Shaping a minibinder against DinB

The starting design is a 66-residue minibinder whose three helices lie against the damage-inducible protein DinB from Bacillales. Nothing here is measured in a lab: the structures are computed, and each effect is judged from a model's assessment of the interface.

Target sequence: MSLKTFEHAAWANRQIFELLQQGNEPAEKPLVLFGHVLAAEQIWLARINGEDASAFPIWPEYSLEKCEELMQQNMSGYQLLFARLKAVDFNEKIAYPNSKGNLFHTAINDILTHVSLHGSYHRGQIASLIRQGGGTPINTDYIAFVRQLE

Starting design: MRPLSDKEVDALADAYVAARSKARGGYKYTGRFRSLVREAVLNMVERDDRRTFRAFLDWIRVQLSK

Predicted starting complex, target first:
Amino acid sequence: MSLKTFEHAAWANRQIFELLQQGNEPAEKPLVLFGHVLAAEQIWLARINGEDASAFPIWPEYSLEKCEELMQQNMSGYQLLFARLKAVDFNEKIAYPNSKGNLFHTAINDILTHVSLHGSYHRGQIASLIRQGGGTPINTDYIAFVRQLE
Amino acid sequence: MRPLSDKEVDALADAYVAARSKARGGYKYTGRFRSLVREAVLNMVERDDRRTFRAFLDWIRVQLSK
């Protein structure tokens, strides 16, 4: 898993934020899904860093302003994570409990892959809801991110 | 990037930990977390990663000014 994949996620989240910020009160379901994407990023980062993630809500009902703050916090935290990780570290397994207290051990590379895929999954749900509501969704596909870098 | 003294690296790690703590309502980070931040700062300097270092400083400045 590469830094470029995370740079995509940060870019994609910014696109969603700007869409939800446009002129009107954001629709409730897209906002809840966006908060969930950011909360998952926060939880997994905390687990990788050996922090207690149990206090972070999985399905928060954050305002758009809170989502912006969390988006910036997550971007900074993952940038710092990639700054400290060495190639060998990506194979290191992180121990963490689920909500039921069951203990799991997952390689950092698999966690980062999951965070990337999870974000894309829910951003797809957001796009679908925006279209259903008569709006125009934004393309947040990884390849769209790559093309705009040229 | 110029090399940083140990004192400068420690000050940057402390500032980042303070910014993270403030963003989490005063959450107290461990010495282990501070060590991870310190390692990231040293790596940014060693790799001459100016873009990441600038983003690191900018985020700290914004958080602590709130």

The binder's Tyr16, Val37, Ala40 and Phe56 gather around the target's Leu80, and Tyr16 also hydrogen-bonds to target Ser76. Binder Asn43 and Arg47 bond to the target backbone around Ala83. Salt bridges join binder Arg24 to target Glu51 and binder Arg51 to target Glu7. Each round alters the running best, initially this design, and every changed residue belongs to the binder.

Round 1 makes R20F+Y27R+T52F+S65N. Against the target, this variant is predicted to perform far worse than the running best. Arg20 had bonded to the backbone of target Gln73, which a phenylalanine side chain cannot do, while the other three positions had little or no contact. The variant has no reliable pose, so the cause stays uncertain.

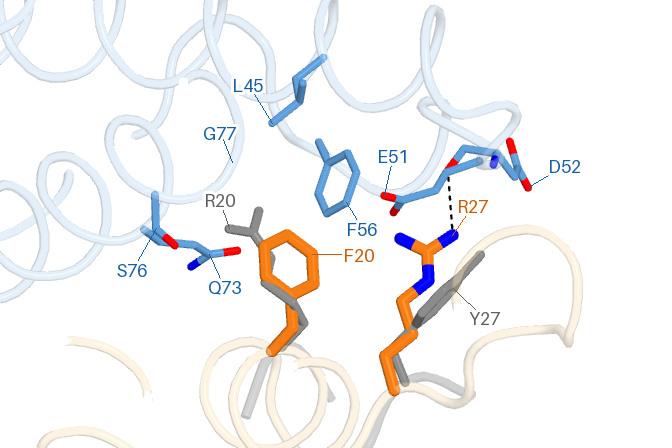
R20F and Y27R near target Glu51, Asp52 and Gln73, with old side chains in gray, new ones in orange and target residues in blue. In every panel, a dashed line is a polar contact in that particular model; the description keeps to bonds found in a majority of the models.

Round 2 makes R24P+L36E+V37A+A40D. The binder likely ranks far below the running best, and no dependable pose emerges. Proline cannot keep the salt bridge to target Glu51 and tends to break helices. Beside target Leu80, Val37 shrinks and Ala40 becomes charged, either of which could spoil a nonpolar contact.

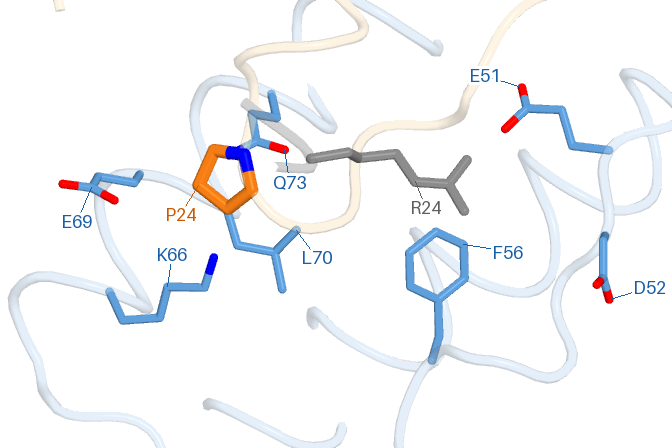
R24P laid onto the earlier design's pose, near target Glu51, Phe56 and Gln73.

Round 3 makes L36F+E39K+N43S+R47K. Predicted binding is far weaker than for the running best, with no convincing placement. Asn43 and Arg47 had bonded to the target backbone, which their shorter replacements may not reach. Lys39 also brings positive charge toward target Arg84 and Lys86.

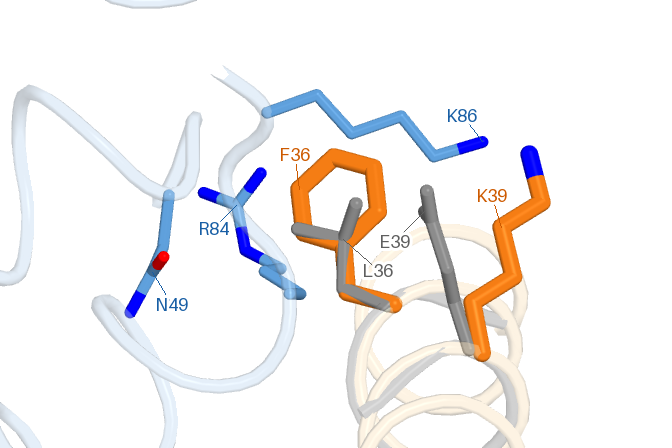
L36F and E39K laid onto the earlier design's pose, with target Asn49, Arg84 and Lys86.

Round 4 builds L36I+R47Q+R51V+A55V from the running best. It is predicted to be the weaker binder by far, and its position is unresolved. Valine cannot replace Arg51's salt bridge to target Glu7, and glutamine may miss Arg47's backbone bonds, though neither change is tested alone.

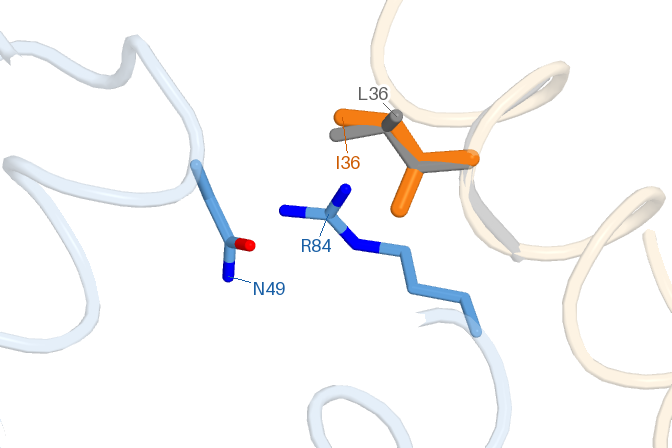
L36I beside target Asn49 and Arg84.

Round 5 makes L36N+W59F+S65N+K66R. This variant is predicted to perform better than the running best. Asn36 still rests on target Arg84 but leaves Asn49, and the smaller Phe59 keeps target Ser76 while releasing Gln73. Asn65 makes no lasting contact. Where Lys66 only grazed target Glu69, Arg66 forms a salt bridge.

Elsewhere, target Gln73 gains a bond from binder Ala23's backbone and loses the one from binder Arg20. The salt bridge is a plausible contributor, but the credit is shared, and all four changes carry forward.

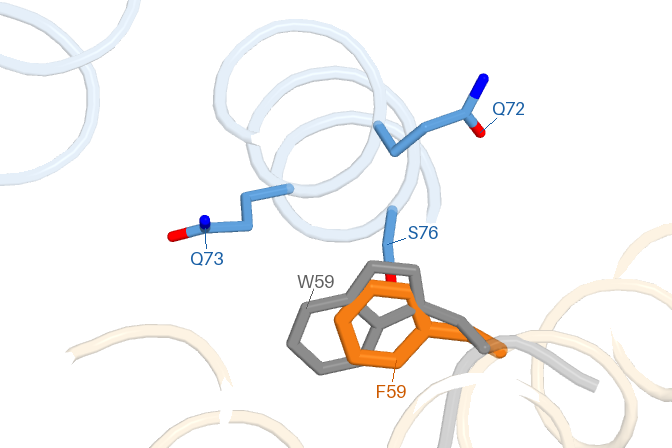
W59F with target Gln72, Gln73 and Ser76.

Round 6 makes R24K. The binder likely ranks below the running best. Arg24 now simply leans on target Phe56, and lysine does the same, so the contacts do not explain the drop.

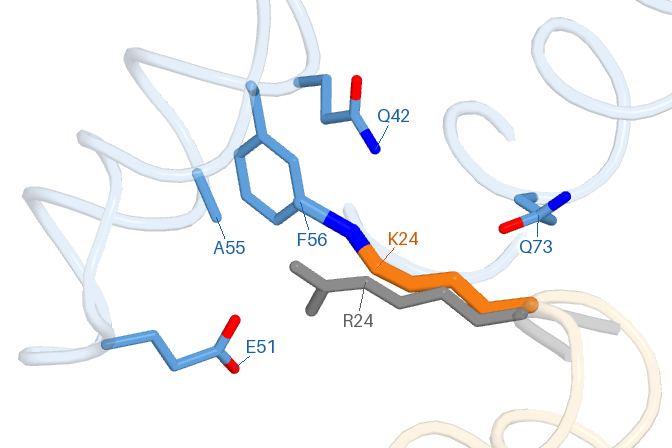
R24K near target Gln42, Glu51 and Phe56.

Round 7 makes R20K. Binding is predicted to be far weaker than for the running best. Arg20 brushed target Gln73 and Gly77, whereas lysine brushes only Gln73, and binder Ala23 loses its backbone bond to Gln73. These small shifts hardly account for so large a fall, but keeping the charge is evidently not enough.

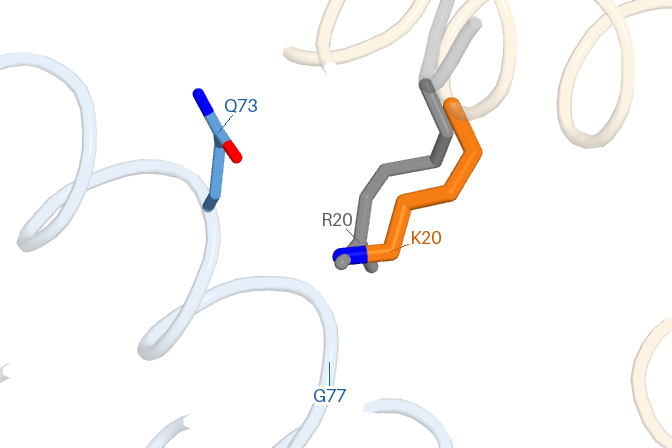
R20K with target Gln73 and Gly77.

Round 8 builds P3K from the running best. It is predicted to be neither stronger nor weaker, and is not kept. Neither side chain at this loop position holds a contact with the target. Binder Ala23 again loses its bond to target Gln73, suggesting that this loss alone does not explain the previous round.

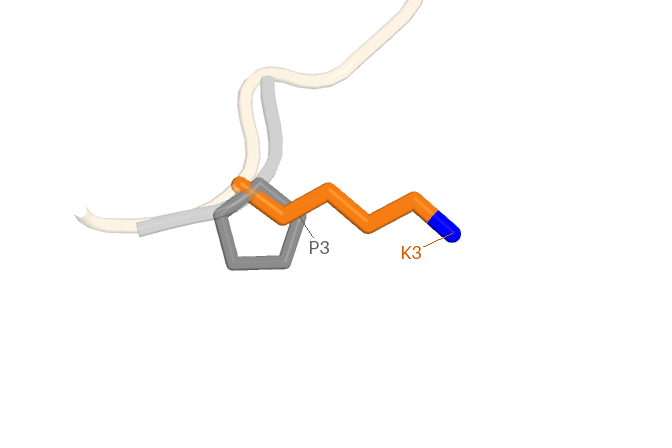
P3K, with no target residue close enough to draw.

Round 9 makes R32F. The variant is predicted to perform worse than the running best. Arg32 skimmed target Asn49 and Gly50, and phenylalanine skims only Asn49. A nonpolar ring may be poorly suited to this polar edge, even though binder Arg20 regains its bond to the backbone of target Gln73.

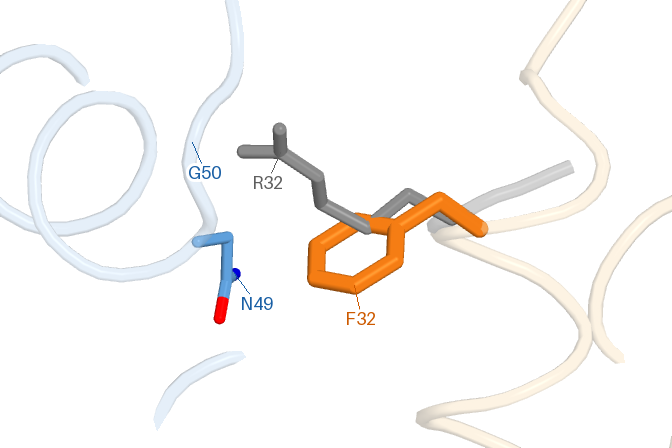
R32F beside target Asn49 and Gly50.

Round 10 makes R24S. The binder likely ranks above the running best. Serine gives up the contact with target Phe56 and hydrogen-bonds to target Gln73. Binder Tyr27 now lies against target Glu51 and bonds to it, and binder Arg20 settles against Gln73, although binder Ala23, Ala40 and Arg47 each lose some contact.

Since both arginine and lysine fare less well here, a short polar side chain probably lets the neighboring loop fit more closely. R24S carries forward.

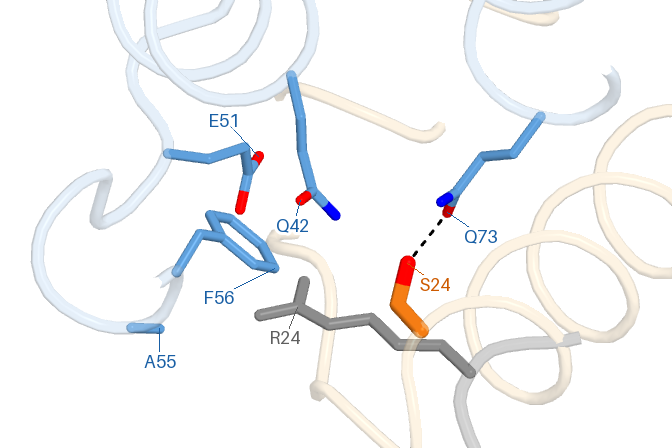
R24S near target Gln42, Glu51, Phe56 and Gln73.

Round 11 makes F33N+N36D+V37L+A40W. Predicted binding is far weaker than for the running best, with no trustworthy pose. Val37 and Ala40 both sat against target Leu80, so enlarging them, especially to tryptophan, may crowd that patch. Effects from position 33, near target Asn49, or position 36, on target Arg84, cannot be excluded.

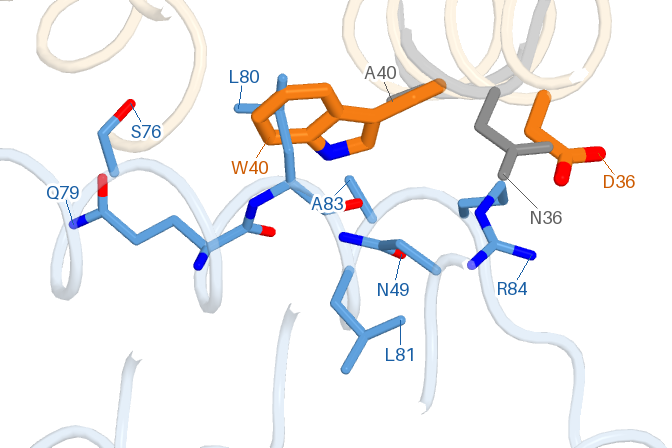
A40W and N36D laid onto the earlier design's pose, near target Asn49, Leu80 and Arg84.

Round 12 builds L42K from the running best. It is predicted to be an equal binder, and is not kept. Neither leucine nor lysine engages the target steadily, which probably explains why adding a charge matters so little.

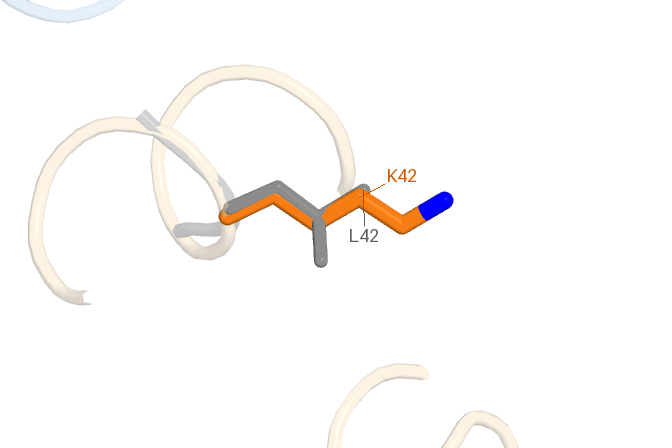
L42K, with no target residue near enough to show.

Round 13 makes Y27F+T30A+V37I+R66L. The variant is predicted to perform far worse than the running best and cannot be placed with confidence. Tyr27 and Thr30 both hydrogen-bonded to target Glu51, and both replacements lack a hydroxyl. That is a reasonable suspect, although Val37 also grows beside target Leu80 and position 66 loses its charge.

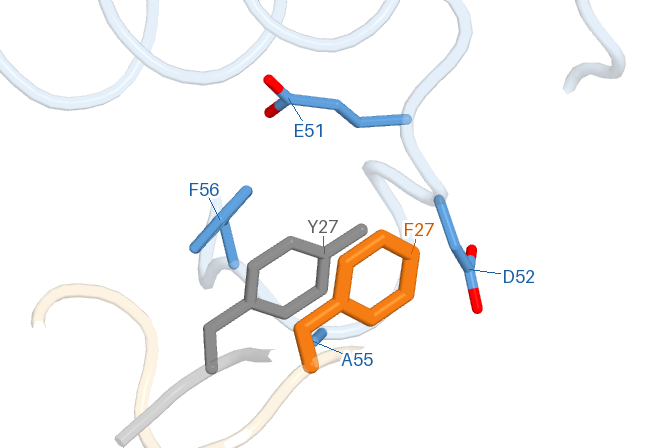
Y27F with target Glu51, Asp52, Ala55 and Phe56.

Round 14 makes A23K+R32K+R47Y+R51F. The binder likely ranks far below the running best, without a settled pose. Aromatic rings replace the arginines that bonded to the backbone of target Ala83 and paired with target Glu7. Lysine may also be too long for the spot where Ala23 met target Gln73.

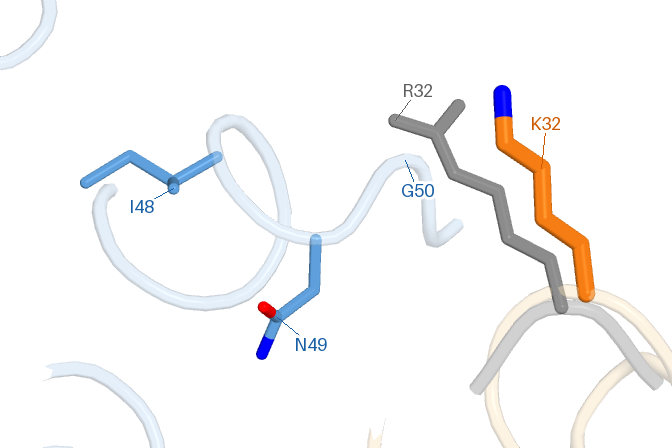
R32K laid onto the earlier design's pose, with target Ile48, Asn49 and Gly50.

Round 15 makes R20D+E39L+A40Y+F56L. Binding is predicted to be far weaker than for the running best, and the pose is uncertain. Leucine cannot keep Glu39's salt bridge to target Lys86, and position 20 reverses charge beside target Gln73. Changing Ala40 and Phe56 together may also disrupt the fit around target Leu80.

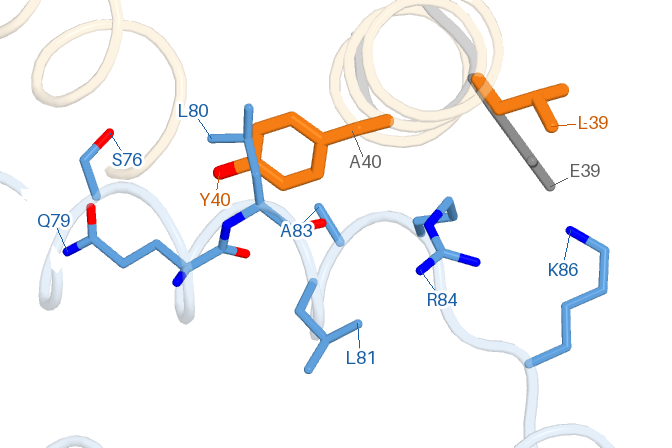
A40Y and E39L laid onto the earlier design's pose, near target Leu80, Arg84 and Lys86.

Round 16 builds T52L from the running best. It is predicted to be neither stronger nor weaker, and is not kept. Leucine presses against target Gln79, which threonine only grazed, while binder Asn43 loses its bond to the backbone of target Arg84. The gain and loss may cancel, or both may be minor.

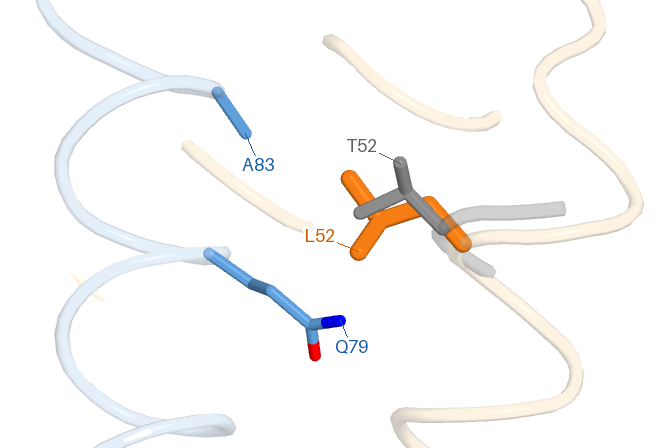
T52L beside target Gln79 and Ala83.

Round 17 makes V37T+E39S+R47V+T52Q. The variant is predicted to perform far worse than the running best, with no reliable placement. Threonine resembles valine in shape but brings a hydroxyl to nonpolar target Leu80. The side chains that paired with target Lys86 and bonded to target Ala83 are also gone, leaving several possible causes.

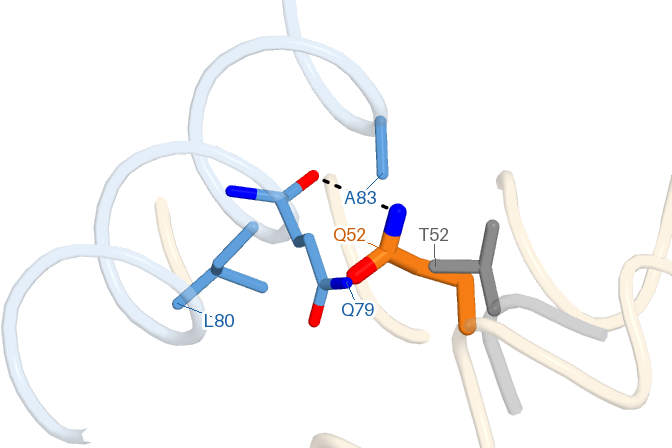
T52Q with target Gln79, Leu80 and Ala83.

Round 18 makes R20Q+T30S+D48N+F59H. The binder likely ranks above the running best. Where Arg20 rested against target Gln73, Gln20 bonds to it through its own backbone. Ser30 trades threonine's packing on target Glu51 for a backbone bond while keeping the side-chain bond. His59 leaves target Gln73 but stays on Gln72 and Ser76, adding a hydrogen bond to Gln72. Position 48 remains out of steady contact.

Binder Tyr16 gains contacts with target Ser76 and Gly77, and binder Ala23 bonds to target Lys66, while binder Asn43 loses its bond to target Arg84. A better polar match may explain the improvement, but no change is isolated. All four carry forward.

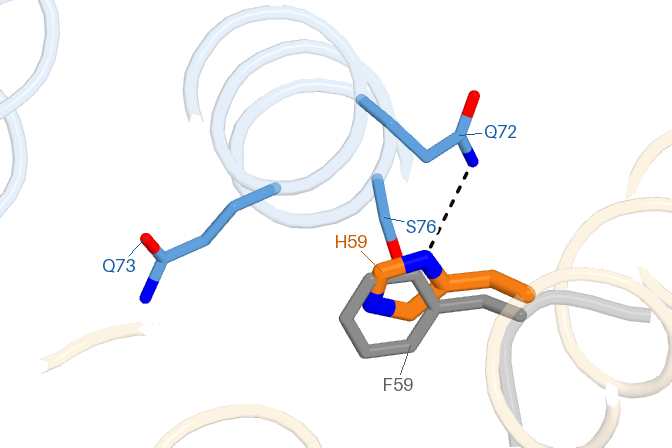
F59H with target Gln72, Gln73 and Ser76.

Round 19 makes K28I+S30T+Q63E+R66K. Predicted binding is weaker than for the running best. Thr30 keeps the bonds to target Glu51, and position 28 still only brushes that residue. Gln63's hydrogen bond to target Glu69 disappears, perhaps because the new glutamate is repelled, and Lys66 grazes Glu69 where arginine lay against it. Binder Ala23 also leaves Glu69, and binder Ser24 loses its bond to target Gln42. Loosening around Glu69 is a plausible cause.

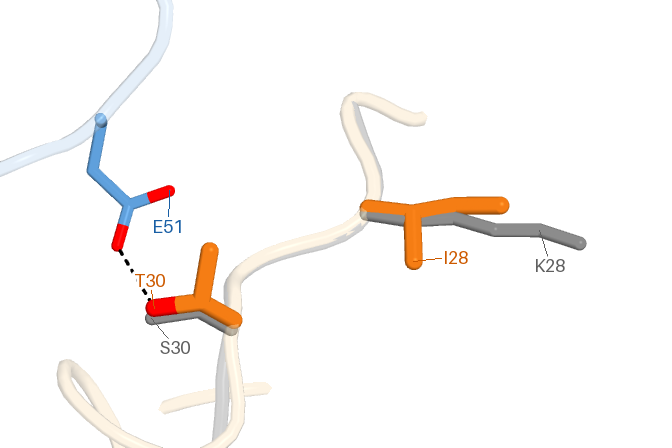
S30T and K28I beside target Glu51.

The best design overall comes from round 18. It carries R20Q+R24S+T30S+L36N+D48N+W59H+S65N+K66R relative to the start and is predicted to bind far better, with a confidently modelled interface.

Final design: MRPLSDKEVDALADAYVAAQSKASGGYKYSGRFRSNVREAVLNMVERNDRRTFRAFLDHIRVQLNR

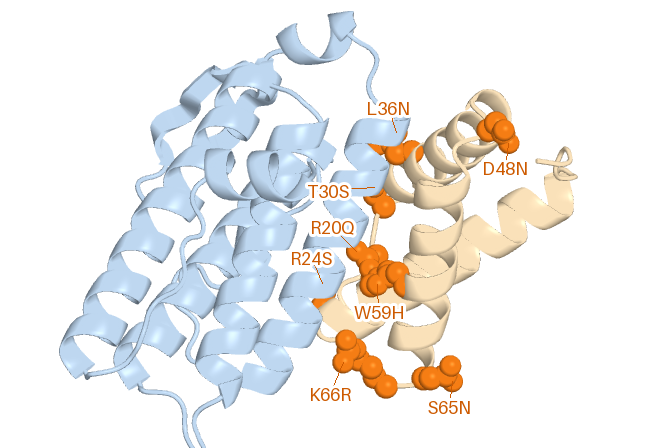
The whole final complex, with the target in pale blue, the binder in pale orange and side chains that differ from the start as orange spheres.

The predictions favor a nonpolar center surrounded by well-matched polar contacts. Target Leu80 is covered by binder Tyr16, Val37, Ala40 and Phe56. Every variant altering position 37 or 40 fares far worse, always alongside other changes, so valine and alanine are the cautious choices. The same qualification applies to keeping binder Arg47, which bonds to the backbone of target Ala83, and binder Arg51, which pairs with target Glu7.

Around that center, the predictions favor hydroxyls at binder positions 27 and 30 for target Glu51, and a short serine at binder position 24 for target Gln42 and Gln73, the only improvement traced to a single change. The best design also offers Gln20 to target Gln73, His59 to target Gln72, and Gln63 and Arg66 to target Glu69. The predictions argue against lysine at binder positions 20 and 24, phenylalanine at 32 and, less certainly, bulk or charge beside target Leu80 or an acid facing target Glu69.